Side-chain replacements in a minibinder against a DUF4250 domain-containing protein

The surface this binder covers on the DUF4250 domain-containing protein is a helical face of mixed hydrophobic and polar character, bordered by strands and loops bearing charged side chains. The 92-residue binder lies across it mainly with its third and fourth helices. All structures and binding outcomes here are computed predictions, not assay measurements.

Target sequence: MNSYVPLGDPYILLSWLNMKLRDECKDLEQLCERYDLSEQTICDMVGAIGYVYEKQRNRFISKDADGE

Starting binder sequence: SNEEKLKKALKMKEKIEKKFRELGIDPDNYEDIYKKLGEKGEKIGKIIYAHFLYFNSIVKKLEKGEEISEDDFEYAEEIYEQIIKLIEKIKQ

Computed backbone of the complex, before any changes:
């Protein structure tokens, strides 16, 4: 399924999000619209593993330098 | 150039794969990588796996001759450094 979103694992979701933001989507809003996702749900899931969306770089980055 | 980026990226990938083999992980088997990294460190191992997926996606784009921005390549280099750092943490 070309539109499969890996919502079952936040670590795989993190990688998937950053690949899509790099390759397909200019920002998180466009990604969520394209894949019919809740922005808050996505941010909560990767936030739980220590990652936040940085608008200037259009990617989810670690809150801490050592990747906690 | 993309050719220079590809050469650098392949060297980095080779170093990551060597580290995986030192941990008893088959770098050509993604199910083995995911499973065994998770066993060595629940959070840290899974972060390494996610980073490796991202890093490999850059290598694949370079192998296809696709353009990678300087910013995206610099981030891939940061990801590489994090992978190496985290592997050393789980070995301790």
């Amino acid at each position: 399924m070309n539109s499969y979103v890996p919502l079952g694992d936040p670590y795989i979701l993190l990688s998937w999000l950053n690949m899509k933001l790099r390759d397909e989507c200019k920002d998180l809003e466009q990604l969520c619209e394209r894949y019919d996702l809740s922005e808050q749900t996505i941010c909560d899931m990767v936030g739980a593993i220590g990652y936040v969306y940085e608008k200037q770089r259009n990617r989810f980055i670690s809150k801490d330098a050592d990747g906690e | 150039s993309n050719e220079e980026k590809l050469k650098k990226a392949l060297k980095m990938k080779e170093k990551i794969e060597k580290k995986f083999r030192e941990l008893g992980i088959d770098p050509d088997n993604y199910e083995d990588i995911y499973k065994k990294l998770g066993e060595k460190g629940e959070k840290i191992g899974k972060i390494i796996y996610a980073h490796f997926l991202y890093f490999n996606s850059i290598v694949k784009k370079l192998e296809k001759g696709e353009e990678i921005s300087e910013d995206d390549f610099e981030y891939a280099e940061e990801i590489y450094e994090q992978i190496i750092k985290l592997i050393e943490k789980i070995k301790q």

Each step makes replacements in the parent, the best design so far, and is compared with it. The starting design is the first parent.

Predicted affinity after Y54S/S57L/I58E/K89H is sharply reduced, and the model cannot place the binder reliably. In the parent, Tyr54 lies against the target's Asn18, Met19 and Arg22, while Ser57 hydrogen bonds to that arginine and Ile58 leans on it. Losing both the ring and the hydroxyl plausibly dismantles this cluster. Lys89, which pairs with the target's Asp66 from helix 4, goes too, so no single replacement can be blamed.

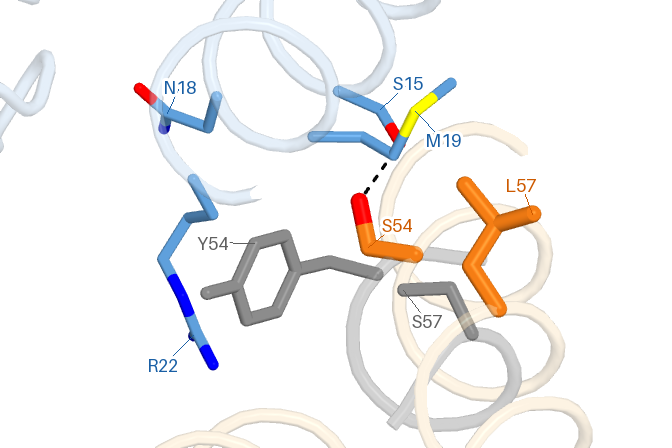
Y54S and S57L near target Ser15, Asn18, Met19 and Arg22, with old side chains gray, new ones orange and target residues blue. The close-ups each come from a single predicted structure, whose polar contacts are dashed; the text follows the consensus of the predictions, so the two can differ.

Introducing I47F/S57D is predicted to lower binding greatly, again without a dependable docked structure. The parent's Ile47, in helix 3, rests against the target's Tyr11. Phenylalanine adds bulk there, and aspartate puts a charge where Ser57 meets the target's Met19 and Arg22. Without a pose, the cause is unclear.

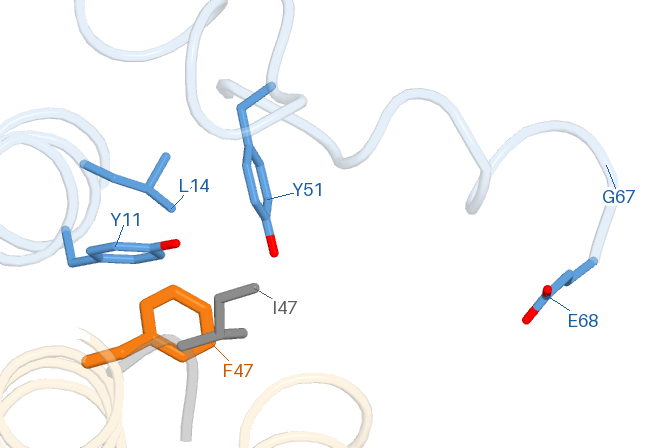
I47F near target Tyr11, Leu14, Tyr51, Gly67 and Glu68.

According to the structural model, A50Q/S57R/D72E/Q82Y decreases binding severely and leaves the placement uncertain. The parent's Ala50 sits close against the target's Tyr11 and Ser15, where glutamine may not fit, and an arginine at binder position 57 could repel the target's Arg22. On helix 4, the binder also lengthens Asp72, which pairs with the target's Arg59, and adds a ring at the peripheral Gln82.

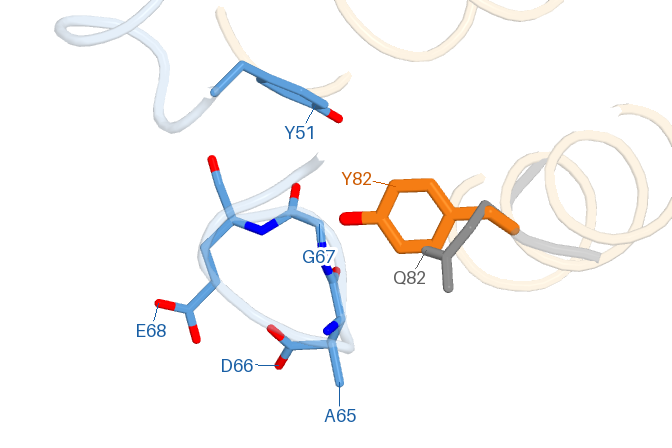
Q82Y, laid onto the parent's pose, near target Tyr51, Ala65, Asp66, Gly67 and Glu68.

Modelled affinity after K43R/A50P is far lower, with no convincing complex. Arginine keeps the charge of the binder's Lys43, which contacts the target's Tyr11 and Glu68. Proline is the likelier problem, since it tends to distort helices and lands where the helix 3 backbone hydrogen bonds to the target's Ser15.

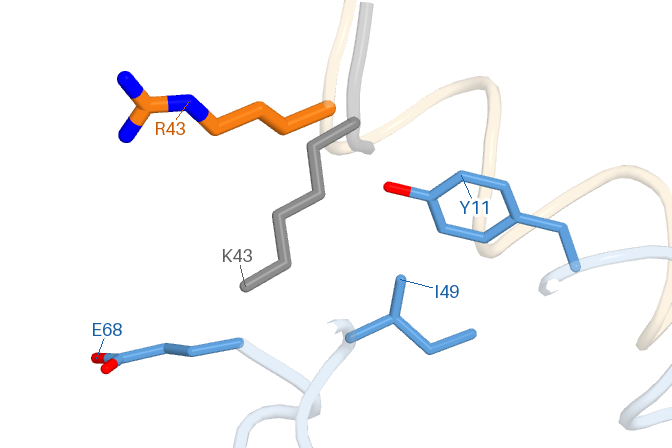
K43R, laid onto the parent's pose, near target Tyr11, Ile49 and Glu68.

Introducing Y34L/L53F is expected to weaken binding substantially. Leucine cannot make the hydrogen bond from Tyr34, in helix 2, to the target's Asp9, and the binder's new Phe53 meets the target's Met19 where Leu53 met Ser15. The binder shifts and loses further contacts with the target's Tyr11, Ser15 and Arg57, which suggests that the new ring's contact is poor compensation.

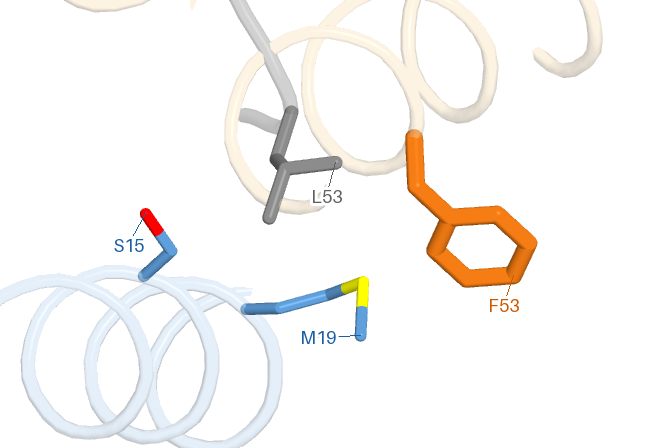
L53F near target Ser15 and Met19.

In the structural model, I47H/Y75F increases binding, and this design becomes the parent. The binder's His47 keeps isoleucine's contact with the target's Tyr11 and also reaches the target's Tyr51, touching it and forming a hydrogen bond. A polar ring seems well suited to these two tyrosines, though the replacements are not tested separately. On helix 4, Phe75 lies against the target's Arg59 as tyrosine did, so the hydroxyl looks dispensable. Elsewhere the binder's Asp71 gains a salt bridge to the target's Arg57, while Tyr34 loses its hydrogen bond to the target's Asp9.

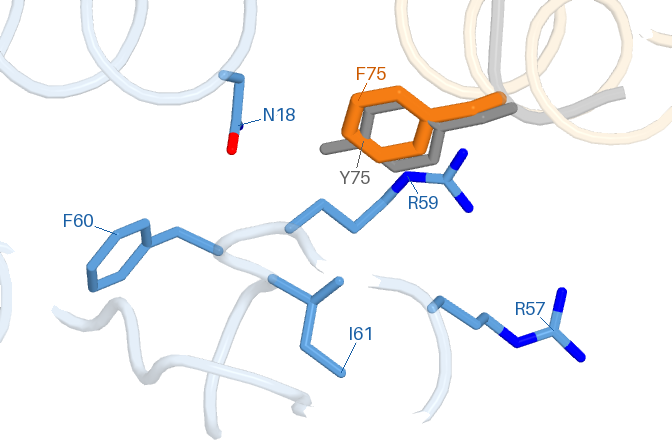
Y75F near target Asn18, Arg57, Arg59, Phe60 and Ile61.

Computed affinity after A50Y/K61N is much reduced. The binder's Tyr50 touches the target's Tyr11, Ile12 and Ser15, but alanine's backbone hydrogen bond to Ser15 is gone, as is the binder's Tyr49 contact with Ile12. The large ring may be holding helix 3 away. Near that helix's end, the shorter, neutral Asn61 gives up lysine's salt bridge to the target's Asp23.

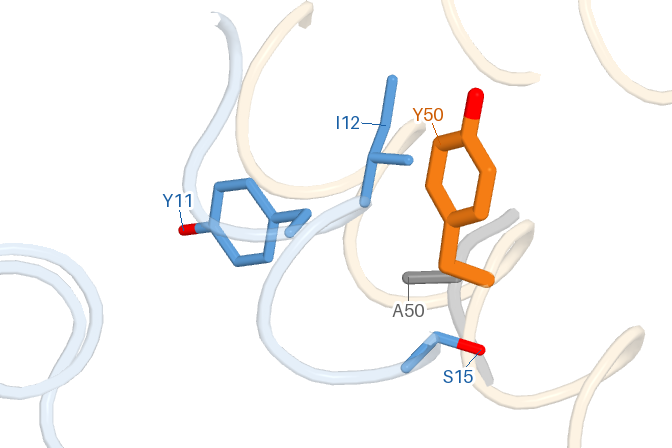
A50Y near target Tyr11, Ile12 and Ser15.

Introducing K46Q/D72E is predicted to cut binding sharply. The binder's Gln46 still meets the target's Tyr11 but lacks lysine's salt bridge to Asp9. Glu72 keeps the charge of Asp72 yet holds neither of its target partners, Arg22 and Arg59, and the binder docks differently. Side-chain length may matter as much as charge between these arginines.

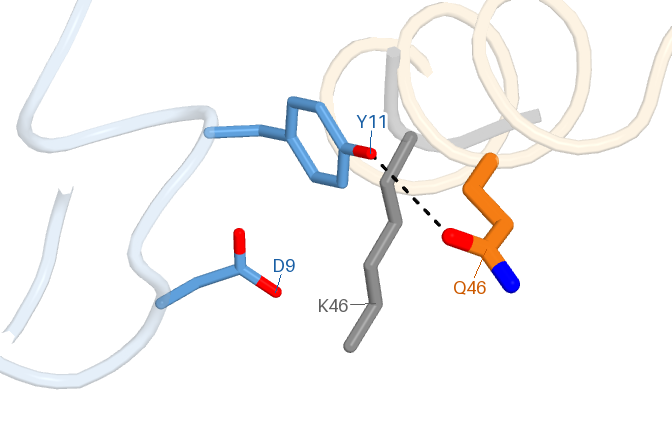
K46Q near target Asp9 and Tyr11.

According to the model, K46R/H47F/S57D/Q82L decreases binding. The binder's Phe47 touches the target's Tyr11, Ile49 and Tyr51 but cannot form histidine's hydrogen bond, and Arg46 misses the salt bridge to Asp9. The binder's Asp57 pairs with the target's Arg22 at the price of sitting near the negative Asp23, while Leu82 only grazes the target's Tyr51.

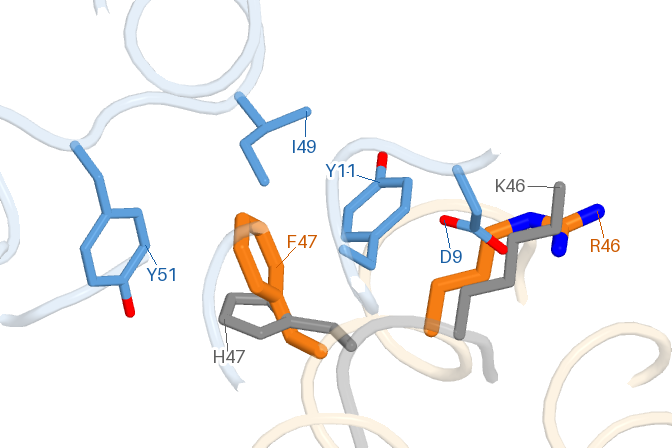
H47F and K46R near target Asp9, Tyr11, Ile49 and Tyr51.

Predicted affinity after Y54F/I58L/D72R/F75V falls steeply, and no reliable pose emerges. The binder's Phe54 and Leu58 are mild changes beside the target's Arg22. More suspect are the charge reversal at position 72, which puts an arginine by the target's Arg22 and Arg59, and the loss of the Phe75 ring from Arg59.

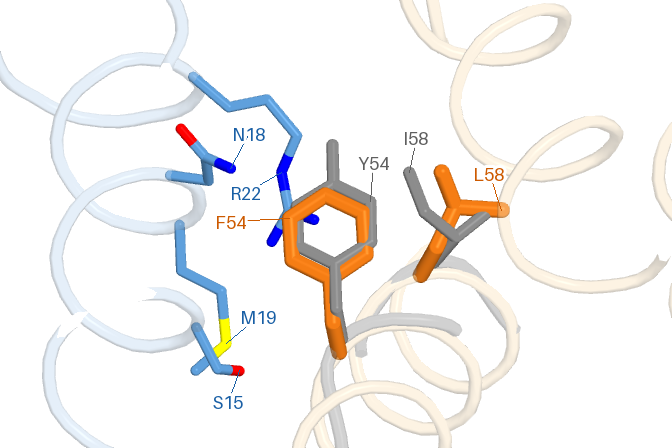
Y54F and I58L, laid onto the parent's pose, near target Ser15, Asn18, Met19 and Arg22.

Introducing K46R/S57D/E70D/Q82N is expected to leave binding about the same, and the parent stays. Arg46 again misses the target's Asp9, and the binder's Asp57 again sits between an attractive Arg22 and a repulsive Asp23, effects that may cancel. Binder positions 70 and 82 make no lasting contact. Because K46R/S57D is tolerated here, the drop with K46R/H47F/S57D/Q82L points toward Phe47, although Leu82 cannot be excluded.

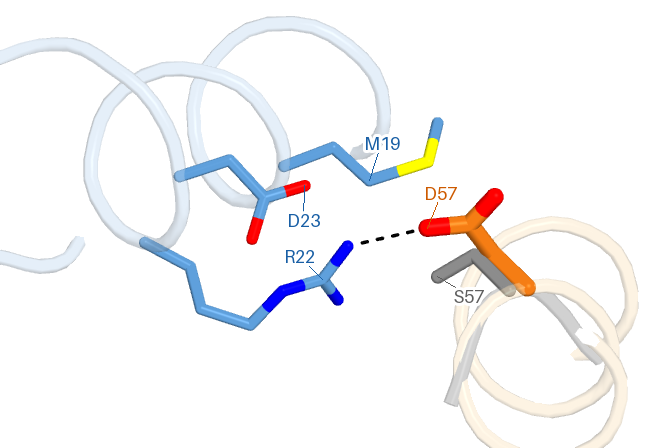
S57D near target Met19, Arg22 and Asp23.

According to the structural model, K43A/I58M leaves binding essentially unaffected, so neither replacement is kept. The parent's Lys43 only brushes the target's Tyr11, and alanine does likewise. The binder's Met58 touches the target's Arg22 more lightly than isoleucine does, suggesting some latitude at this edge of the cluster.

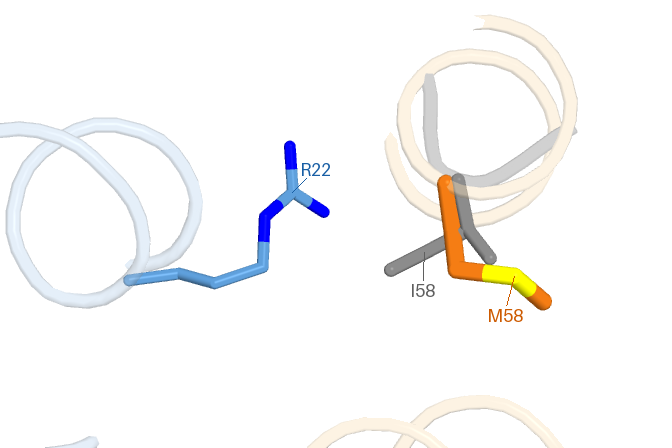
I58M near target Arg22.

Modelled affinity after Y34K/F75Q is greatly reduced, with no trustworthy placement. The parent's Tyr34 makes only glancing contact with the target's Asp9, whereas Phe75 lies against Arg59. Aromatic rings make good surfaces for arginine, so exchanging that ring for a flexible amide is the more obvious loss, though Tyr34 could also support the binder's fold.

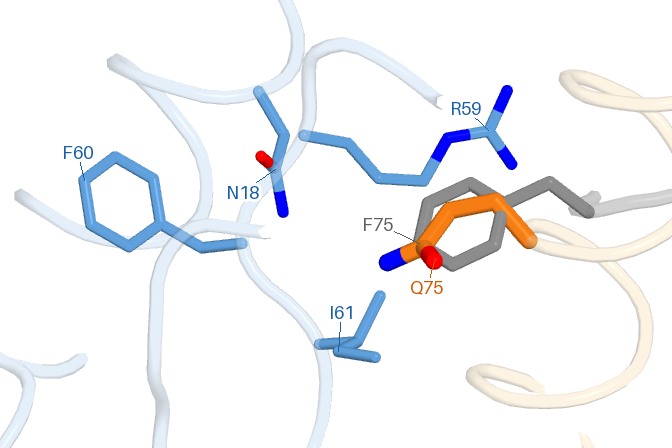
F75Q near target Asn18, Arg59, Phe60 and Ile61.

Introducing K43R/K46G/A50S/Q82K is predicted to raise binding, and all four carry into the new parent. The binder's Ser50 stays small and hydrogen bonds to the target's backbone at Tyr11 and Ser15. Lys82 forms a salt bridge to the target's Asp66 where glutamine had no steady partner, and Arg43 lightly touches the target's Tyr11, Ala48, Ile49 and Glu68. Gly46 surrenders the salt bridge to the target's Asp9 but may make room for the binder's Tyr34, which now hydrogen bonds to Asp9 and meets Ile12. The gain comes despite His47 losing its hydrogen bond to the target's Tyr51, and it belongs to the set as a whole.

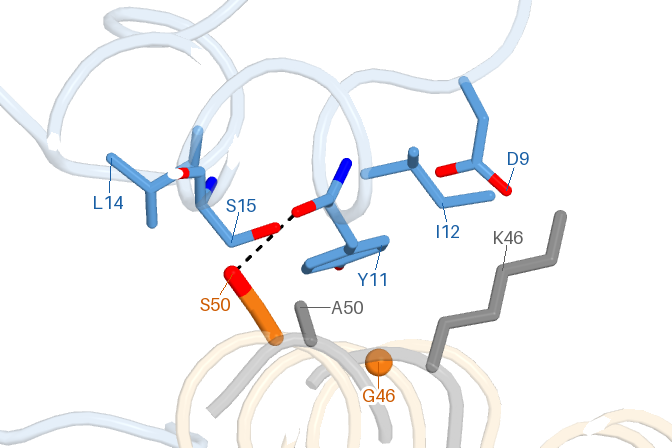
A50S and K46G near target Asp9, Tyr11, Ile12, Leu14 and Ser15.

In the model, F75S/L86F decreases binding drastically and leaves the docking unresolved. The parent's Leu86 has no lasting target contact, though a larger residue could disturb the binder itself. Ser75 removes the ring from the target's Arg59, matching the losses in variants with valine or glutamine there.

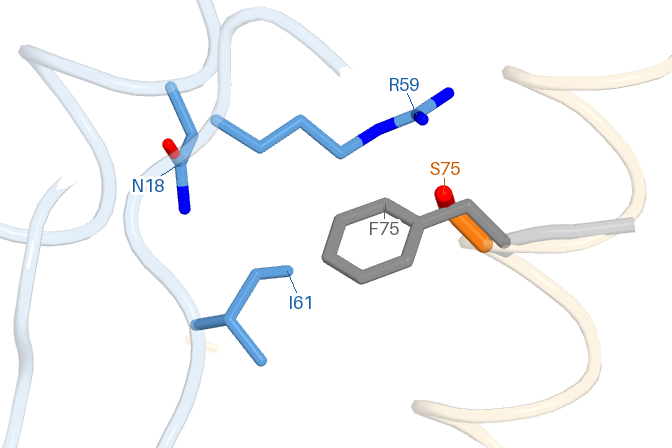
F75S, laid onto the parent's pose, near target Asn18, Arg59 and Ile61.

Computed affinity after R43K/G46A is reduced. The binder's Lys43 brushes only the target's Tyr11, losing arginine's wider reach. Ala46 sits more firmly against Tyr11 and His47 regains its hydrogen bond to the target's Tyr51, but the binder's Tyr34 loses both Asp9 and Ile12. This fits the idea that even a methyl group at position 46 hinders Tyr34, although position 43 may contribute.

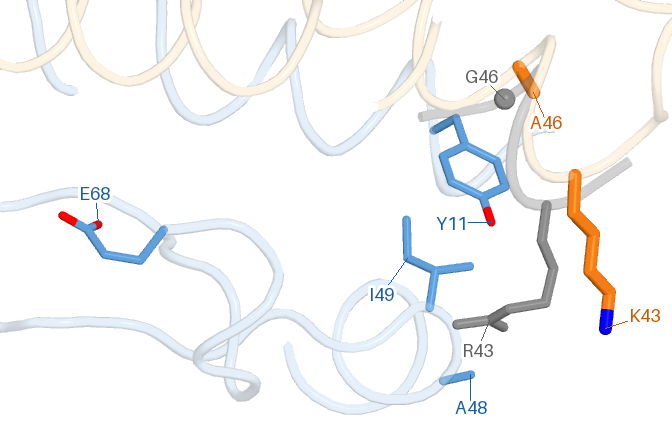
R43K and G46A near target Tyr11, Ala48, Ile49 and Glu68.

Introducing Y54F/S57D/D71A/F75G is predicted to lower binding heavily, with no credible pose. The binder's Asp57 has been tolerated before, and Phe54 keeps the ring beside the target's Met19 and Arg22. The likelier damage is around the target's Arg59, which loses both the Asp71 carboxylate and the Phe75 ring.

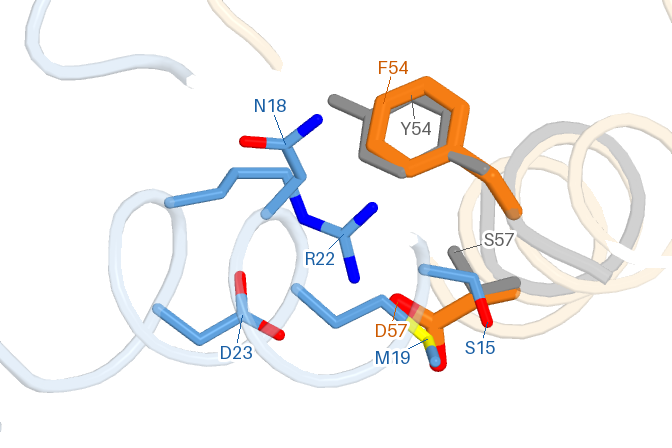
Y54F and S57D, laid onto the parent's pose, near target Ser15, Asn18, Met19, Arg22 and Asp23.

The best design overall combines K43R/K46G/I47H/A50S/Y75F/Q82K. It is predicted to bind far better than the start, with a confidently modelled interface.

Final binder sequence: SNEEKLKKALKMKEKIEKKFRELGIDPDNYEDIYKKLGEKGERIGGHIYSHFLYFNSIVKKLEKGEEISEDDFEFAEEIYEKIIKLIEKIKQ

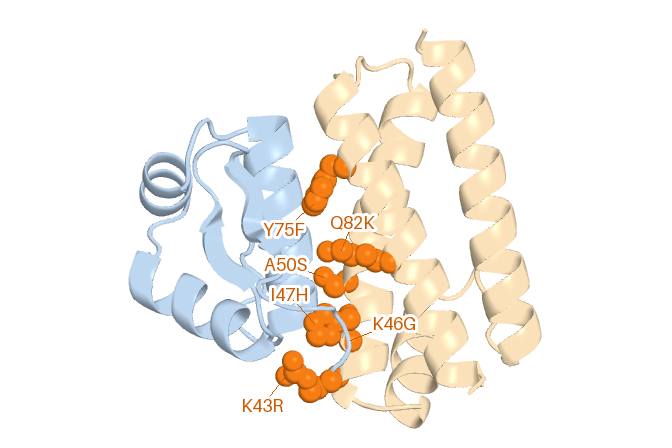
The final complex, with the target pale blue, the binder pale orange and side chains that differ from the start as orange spheres.

Along helix 3, the predictions favor a small residue, serine in the best design, at binder position 50 against the target's Tyr11 and Ser15. They favor histidine at 47 beside the target's Tyr11 and Tyr51, where it finally hydrogen bonds to the backbone of the target's Ile49. Gly46 with Arg43 goes with the binder's Tyr34 reaching the target's Asp9 and Ile12. The binder's Tyr54, Ser57 and Ile58 cover the target's Met19 and Arg22, with some freedom at 57 and 58, and Lys61 pairs with Asp23. The binder's Tyr49 and His51, never varied, meet the target's Ile12 and Tyr51 respectively.

On helix 4, the predictions favor an aromatic ring at 75 and aspartates at 71 and 72 around the target's Arg59, plus lysine at 82 for the target's Asp66. They argue against bulk or proline at 50, a longer or positive side chain at 72, and any loss of the ring at 75, bearing in mind that each of these appears only alongside other replacements.